The target was a bacterial PIN domain-containing protein.

Target sequence: MITLDTHVIIWHALQPEKITSRVRKLIDQANEIGEILIADISLWEIAMLMSKGRLVVDTTYPEFIRLIQTANRYVIQAITPEIADLSASLGTEINLDPADRLICATSIIKGAPLITADANLRSAKMVKTIW

The starting design was a minibinder of 67 residues: GKKYKHRIREAIEVFKIVEKMIEENAGGLSEEEVKRRKRRAAQLAFQYLRQHEKVTLEDFLKYMAEQ

Predicted complex (target, then binder):
Amino acid sequence: MITLDTHVIIWHALQPEKITSRVRKLIDQANEIGEILIADISLWEIAMLMSKGRLVVDTTYPEFIRLIQTANRYVIQAITPEIADLSASLGTEINLDPADRLICATSIIKGAPLITADANLRSAKMVKTIW
Amino acid sequence: GKKYKHRIREAIEVFKIVEKMIEENAGGLSEEEVKRRKRRAAQLAFQYLRQHEKVTLEDFLKYMAEQ
Repeated sequence: MITLDTHVIIWHALQPEKITSRVRKLIDQANEIGEILIADISLWEIAMLMSKGRLVVDTTYPEFIRLIQTANRYVIQAITPEIADLSASLGTEINLDPADRLICATSIIKGAPLITADANLRSAKMVKTIW
Repeated sequence: GKKYKHRIREAIEVFKIVEKMIEENAGGLSEEEVKRRKRRAAQLAFQYLRQHEKVTLEDFLKYMAEQ
């Protein structure tokens, strides 16, 4: 099982050339057996990126997210008390916004390595990352 | 990023038509098989839009049949 960060969800759908061939194969293999984990906060992040004009798509968020969720066998992990507690207890290594903390905590609690290109997350010792 | 515009509306429109065709021809199929067919159609819609400037129903159906 692997965890996708929010940008990897978007790149896999719209811009697969931004993902390495190694990572693309891992994602496609996990998708075939229903082992792609996403933190539910990533659904909110996509909506915010669209709302702020950082992700420009010529359709509505509900239609866009439904197409992505139809194309993929996601396991959507809701925020649990354990995930919330860990996200708040992460050190200054993960000093970024709440979404990054929740995604990292989800990856750690579920034992599912995080697929991310983010240099800060890739250097963090408390989360296993793949790129 | 923020200036890169993704044109997917046409792909969504043809996907919805294909999705309805799958549902109308779902007699005798399990729920899992219907989901699998919809998943494949959605995957092909993303693949097609990355390769083509326009997405029409006729061209998309031909594309799907070739895969």

Its site on the target combined a largely hydrophobic helical surface, including Phe64, Leu67 and Ala71, with the loop from Val56 to Thr59 and the stretch from Ala13 to Pro16. The binder met these with two helices and an N-terminal loop. All structures and binding effects described here were computed, not measured in a laboratory.

Each trial mutated the template, meaning the best design so far. Mutated residues always belong to the binder, and the partners they touch belong to the target.

Trial 1 changed alanine 42 to leucine and phenylalanine 46 to valine in the second helix. Ala42 had rested against Thr70 and Ala71, and Phe46 against Ala13, Leu67, Ile68 and Ala71. With these mutations, predicted binding weakened sharply. Leu42 reached Leu67 and Ala71, but Val46 only grazed Ala13. Losing the ring probably left a hydrophobic gap, although Leu42 may have contributed.

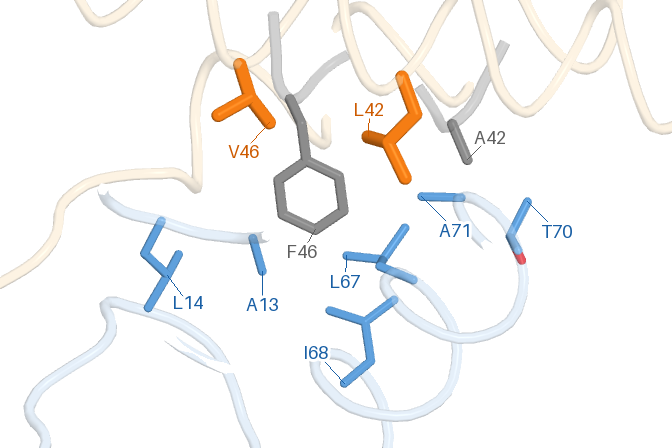
Alanine 42 to leucine and phenylalanine 46 to valine near Leu67 and Ala71, with old side chains gray, new ones orange and target residues blue. These views use one predicted model apiece and draw its polar contacts as dashes; the text follows the consensus of the predictions, so the two can differ.

Trial 2 changed arginine 7 to tyrosine, lysine 16 to tyrosine and arginine 39 to glutamine. Arg7 had brushed Asp58, Lys16 had formed a salt bridge with Glu63, and Arg39 had lain against Ala71 and Arg73. The result was predicted to bind far more loosely than the template. Tyr7 leaned on Asp58 and Gln39 kept both neighbours, while Tyr16 lost the salt bridge. No single mutation could be blamed.

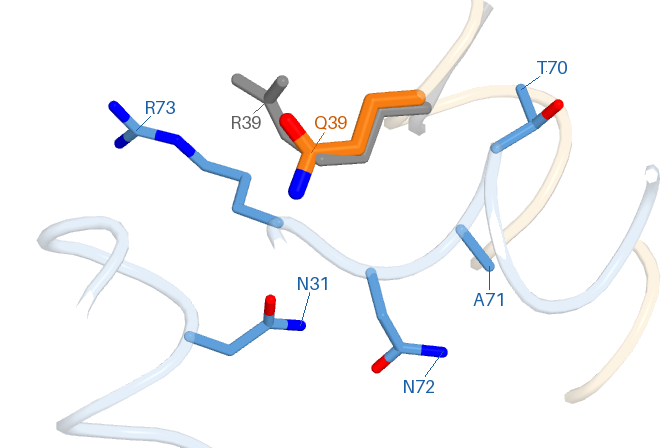
Arginine 39 to glutamine near target Ala71 and Arg73.

Trial 3 changed lysine 5 to valine, phenylalanine 15 to serine and glutamine 43 to threonine. Lys5 had touched Val56, Phe15 had covered Leu67 and Thr70, and Gln43 had hydrogen-bonded to the Ala71 backbone. The variant lost predicted affinity. Val5 added contact with Asp58, but Ser15 and Thr43 hardly reached the target helix, suggesting that they were too short.

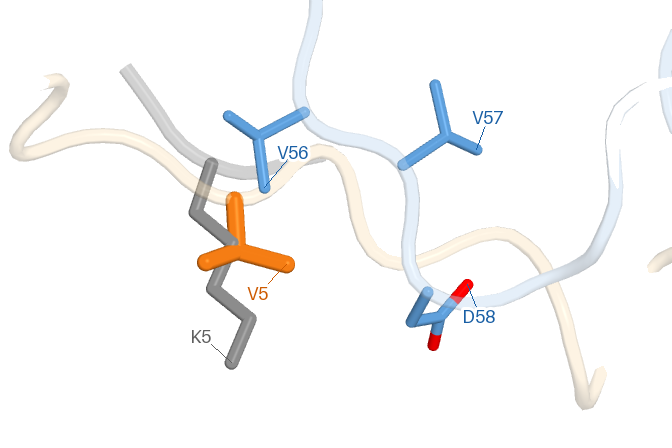
Lysine 5 to valine beside target Val56, Val57 and Asp58.

Trial 4 changed arginine 39 to tyrosine and phenylalanine 46 to tyrosine, both at positions touching Ala71. Carrying these mutations, the modelled complex appeared much less stable. Tyr39 added contact with Asn72. Tyr46 hydrogen-bonded to the Ala13 backbone but left Leu67, and binder Gln43 lost its hold on Ala71. Accommodating the new hydroxyl at 46 may have disturbed the surrounding packing.

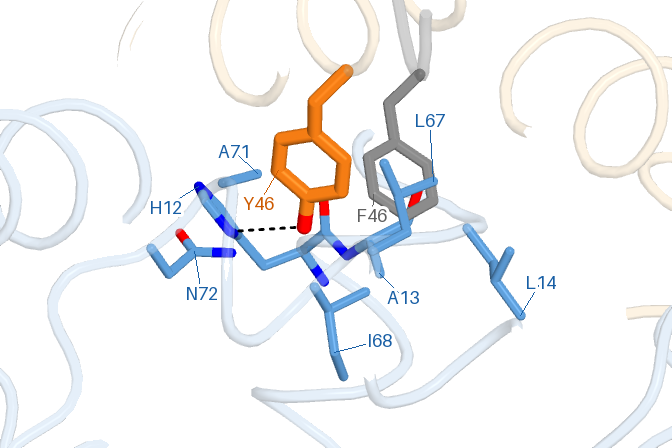
Phenylalanine 46 to tyrosine among target Ala13, Leu67, Ile68 and Ala71.

Trial 5 changed arginine 7 to lysine, beside Asp58, and alanine 42 to isoleucine, facing Thr70 and Ala71. With this pair, computed binding weakened. Lys7 remained peripheral and Ile42 gained Leu67, but binder Phe15 lost Leu67 and Thr70, and binder Ile8 lost Phe64. The branched isoleucine plausibly crowded the first helix away from the target.

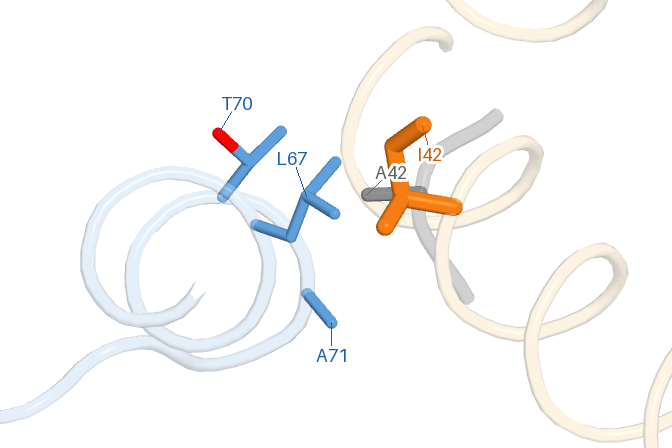
Alanine 42 to isoleucine facing target Leu67, Thr70 and Ala71.

Trial 6 changed arginine 9 to asparagine, lysine 16 to tyrosine and arginine 50 to glutamate. Arg9 had hydrogen-bonded to Asp58, Lys16 had paired with Glu63, and Arg50 had bonded to the Ala13 backbone. The variant was predicted to bind about as tightly as the template, which was retained. Asn9 kept its backbone bond to Asp58, and Glu50 found a salt bridge with Arg24, perhaps offsetting the lost Glu63 and Ala13 interactions.

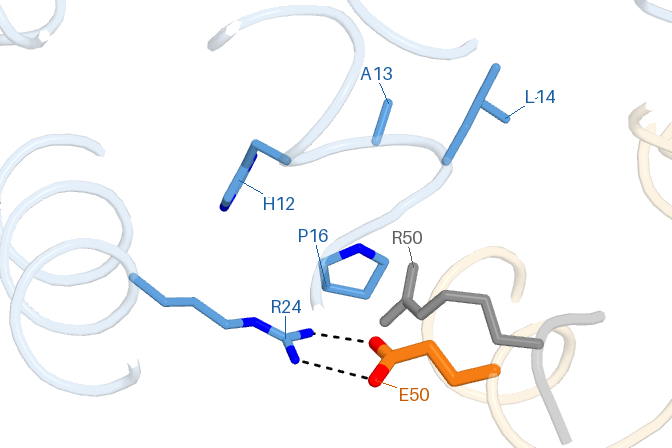
Arginine 50 to glutamate near target Ala13, Pro16 and Arg24.

Trial 7 changed only phenylalanine 46 to glutamine, in the patch between Ala13 and Leu67. This variant lost computed affinity. Gln46 hydrogen-bonded to Asn72 but gave up Leu67 and Ile68, suggesting that a polar bond could not replace the ring's hydrophobic packing.

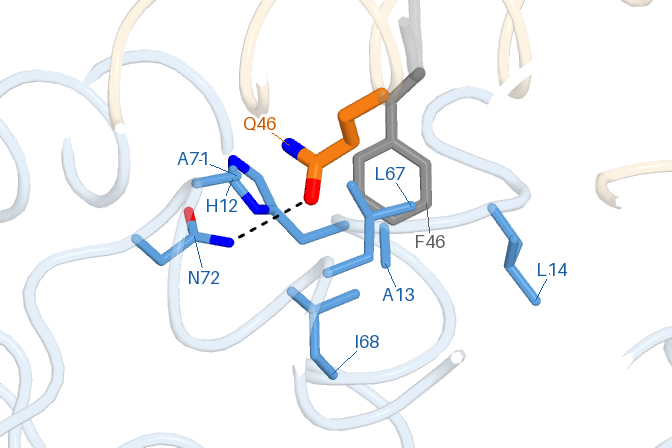
Phenylalanine 46 to glutamine near target Leu67, Ile68 and Asn72.

Trial 8 changed glycine 1 to serine and lysine 2 to phenylalanine at the loop's tip, where neither had made lasting contact. Carrying both, the modelled complex appeared more stable, and this design became the template. Ser1 merely brushed Arg54, whereas Phe2 settled among His7, Ile10, Trp11, Leu49 and Leu55. Binder Tyr4 also gained a backbone hydrogen bond with Val56. Burying a ring in this largely nonpolar pocket was the likeliest benefit, though it was not tested alone.

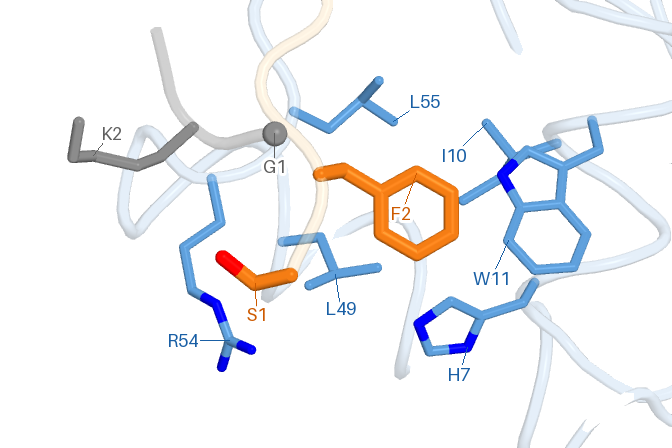
Glycine 1 to serine and lysine 2 to phenylalanine near target Trp11, Arg54 and Leu55, with the old binder laid onto the new pose.

Trial 9 changed phenylalanine 2 to serine, in that pocket, and glutamate 19 to arginine, where Glu19 had formed a salt bridge with Arg66. With these mutations, predicted binding weakened. Ser2 made no lasting contact, and Arg19 brought a positive charge near Arg66. The empty pocket, the repulsion or both could have been responsible.

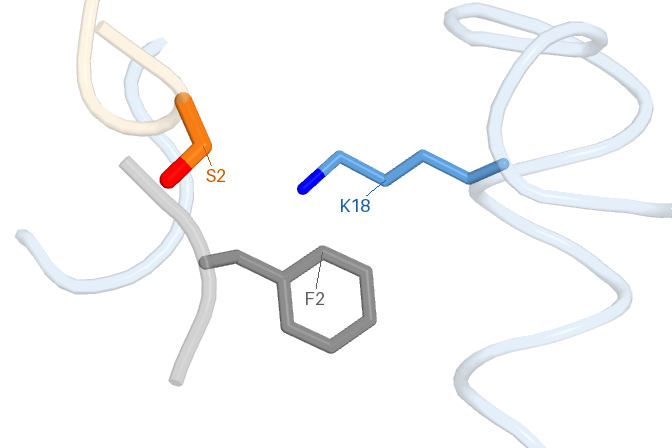
Phenylalanine 2 to serine with target Lys18, the old binder laid onto the new pose.

Trial 10 changed glutamate 19 to glutamine, again opposite Arg66. The result was predicted to bind about as tightly as the template and was not carried forward. Gln19 had no steady partner, so this salt bridge seemed to contribute little.

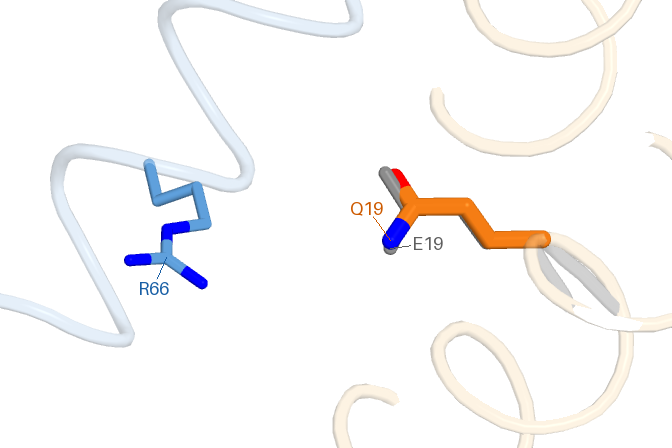
Glutamate 19 to glutamine opposite target Arg66.

Trial 11 changed arginine 9 to glutamate near the start of the first helix, where Arg9 had bonded to Asp58 through both backbone and side chain. The variant gained predicted affinity and became the template. Glu9 kept the backbone bond but placed a negative charge beside Asp58, so the contacts did not explain the gain.

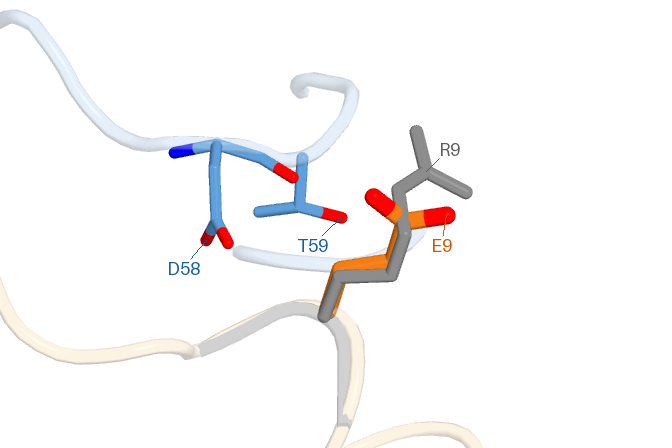
Arginine 9 to glutamate beside target Asp58 and Thr59.

Trial 12 changed lysine 5 to leucine, histidine 6 to serine and arginine 7 to asparagine. In this template, Lys5 had no steady partner and the other two only grazed Asp58. Carrying all three, the modelled complex appeared more stable, and the design became the template. Leu5 packed against Leu14, while Ser6 and Asn7 stayed marginal. Binder Lys3 gained a backbone hydrogen bond to Gln15 as binder Phe2 lost its backbone bonds to Arg54 and Val56. The loop may have found a better overall fit.

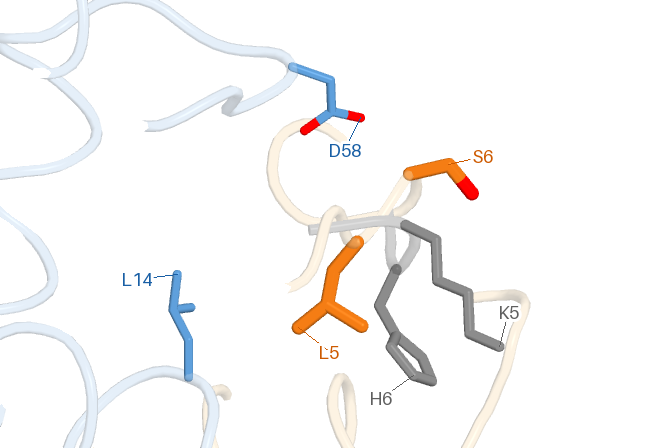
Lysine 5 to leucine and histidine 6 to serine with target Leu14 and Asp58.

Trial 13 changed isoleucine 8 to leucine and phenylalanine 46 to leucine. Ile8 had packed against Val57 and Phe64, and Phe46 against Ala13, Leu14, Leu67, Ile68 and Ala71. With the two leucines, computed binding weakened. Leu8 kept its partners and added Thr59, but Leu46 retained only Leu67. Hydrophobicity without the ring's reach was apparently insufficient.

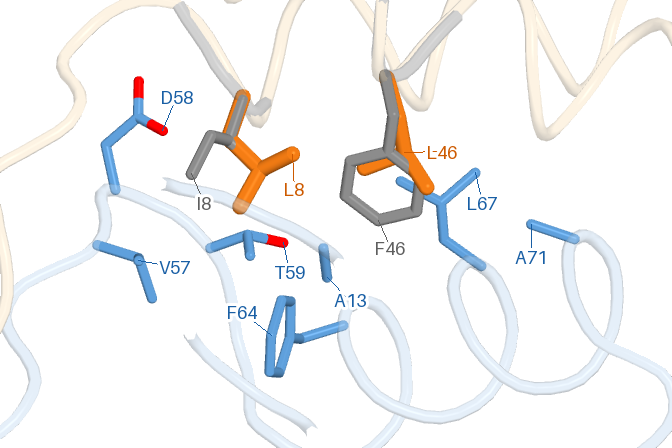
Isoleucine 8 to leucine and phenylalanine 46 to leucine near target Val57, Phe64 and Leu67.

Trial 14 changed phenylalanine 15 to aspartate, glutamine 43 to leucine and arginine 50 to isoleucine. Phe15 had covered Leu67 and Thr70, while Gln43 and Arg50 had bonded to the backbones of Ala71 and Ala13, respectively. The result was predicted to bind far more loosely. It could not be placed reliably on the target, so its contacts were unknown. Putting a charge against Leu67 while removing hydrogen-bonding side chains was a plausible cause.

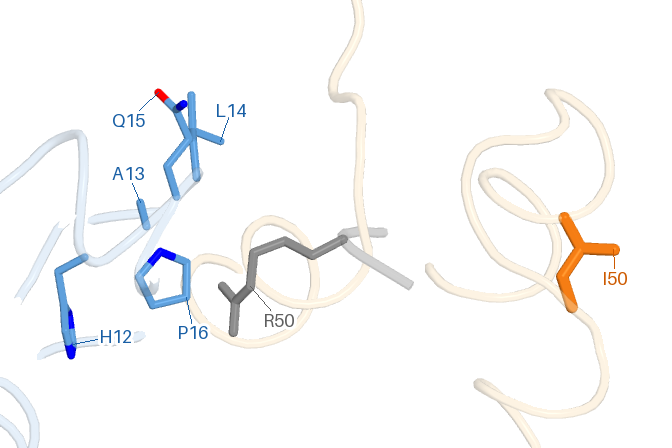
Arginine 50 to isoleucine near target Ala13, Leu14 and Pro16, with the variant laid onto the earlier design's pose.

Trial 15 changed lysine 3 to leucine and asparagine 7 to tryptophan. Lys3 had touched and bonded to Gln15, and Asn7 had skimmed Asp58. The variant suffered a large loss of predicted affinity. Leu3 still touched Gln15 but lost the hydrogen bond, Trp7 gained a backbone bond to Asp58, and binder Ile12 left Leu67. These modest shifts did not readily explain so large a drop.

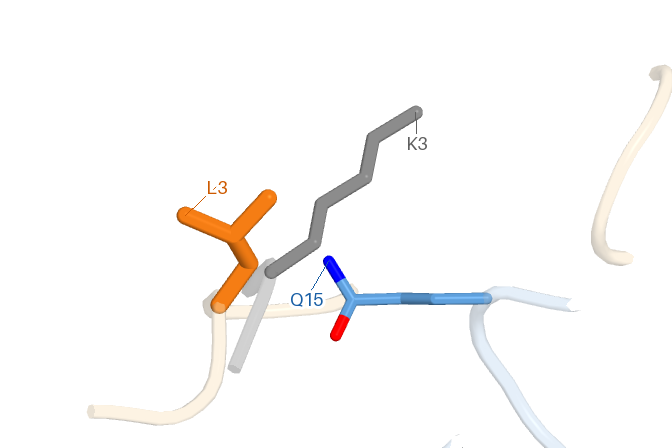
Lysine 3 to leucine beside target Gln15.

Trial 16 changed isoleucine 8 to leucine and glutamate 9 to lysine, both of which had bonded to Asp58 through their backbones. Carrying this pair, the modelled complex appeared about as stable as the template's, and the template was kept. Both bonds survived, and Leu8 again added Thr59. Reversing the charge at 9 brought no evident benefit, suggesting that charge pairing with Asp58 mattered little. The tolerance of Leu8 also pointed to Leu46 as the problem in trial 13.

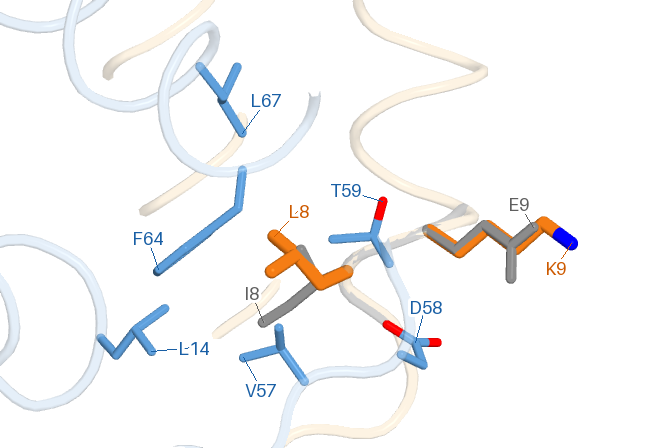
Isoleucine 8 to leucine and glutamate 9 to lysine near target Asp58, Thr59 and Phe64.

The best design came from trial 12 and was predicted to bind far better than the start. It carried Ser1, Phe2, Leu5, Ser6, Asn7 and Glu9.

Final sequence: SFKYLSNIEEAIEVFKIVEKMIEENAGGLSEEEVKRRKRRAAQLAFQYLRQHEKVTLEDFLKYMAEQ

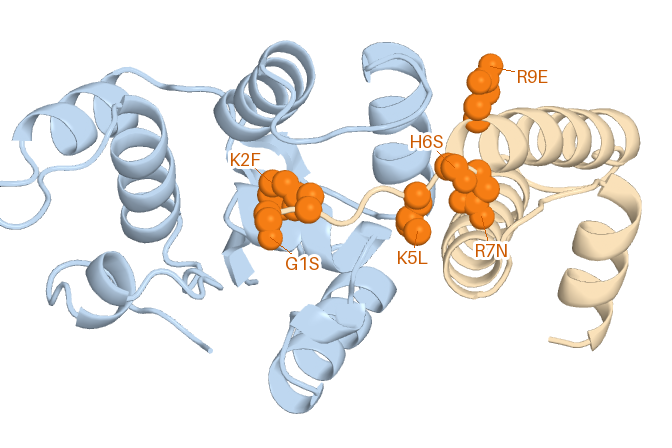
The whole final complex, with the target pale blue, the binder pale orange and side chains that differ from the start as orange spheres.

Overall, the predictions favored a binder with two aromatic anchors: Phe2 in the pocket around target Trp11, and Phe46 between target Ala13 and Leu67. Hydrophobic side chains at binder positions 5, 8, 12 and 15 supported them, alongside a small alanine at 42. The preferred design also kept backbone hydrogen bonds from position 3 to target Gln15 and from 8 and 9 to target Asp58, with long polar side chains at 43 and 50 reaching the target backbone. Glutamate was favored over arginine at 9 for unclear reasons, and the salt bridges from 16 and 19 looked dispensable or replaceable. The predictions argued against smaller or more polar replacements for Phe46 and, less certainly because mutations came together, against bulk at 42, small polar residues at 2 or 15, and leucine at 3 combined with tryptophan at 7.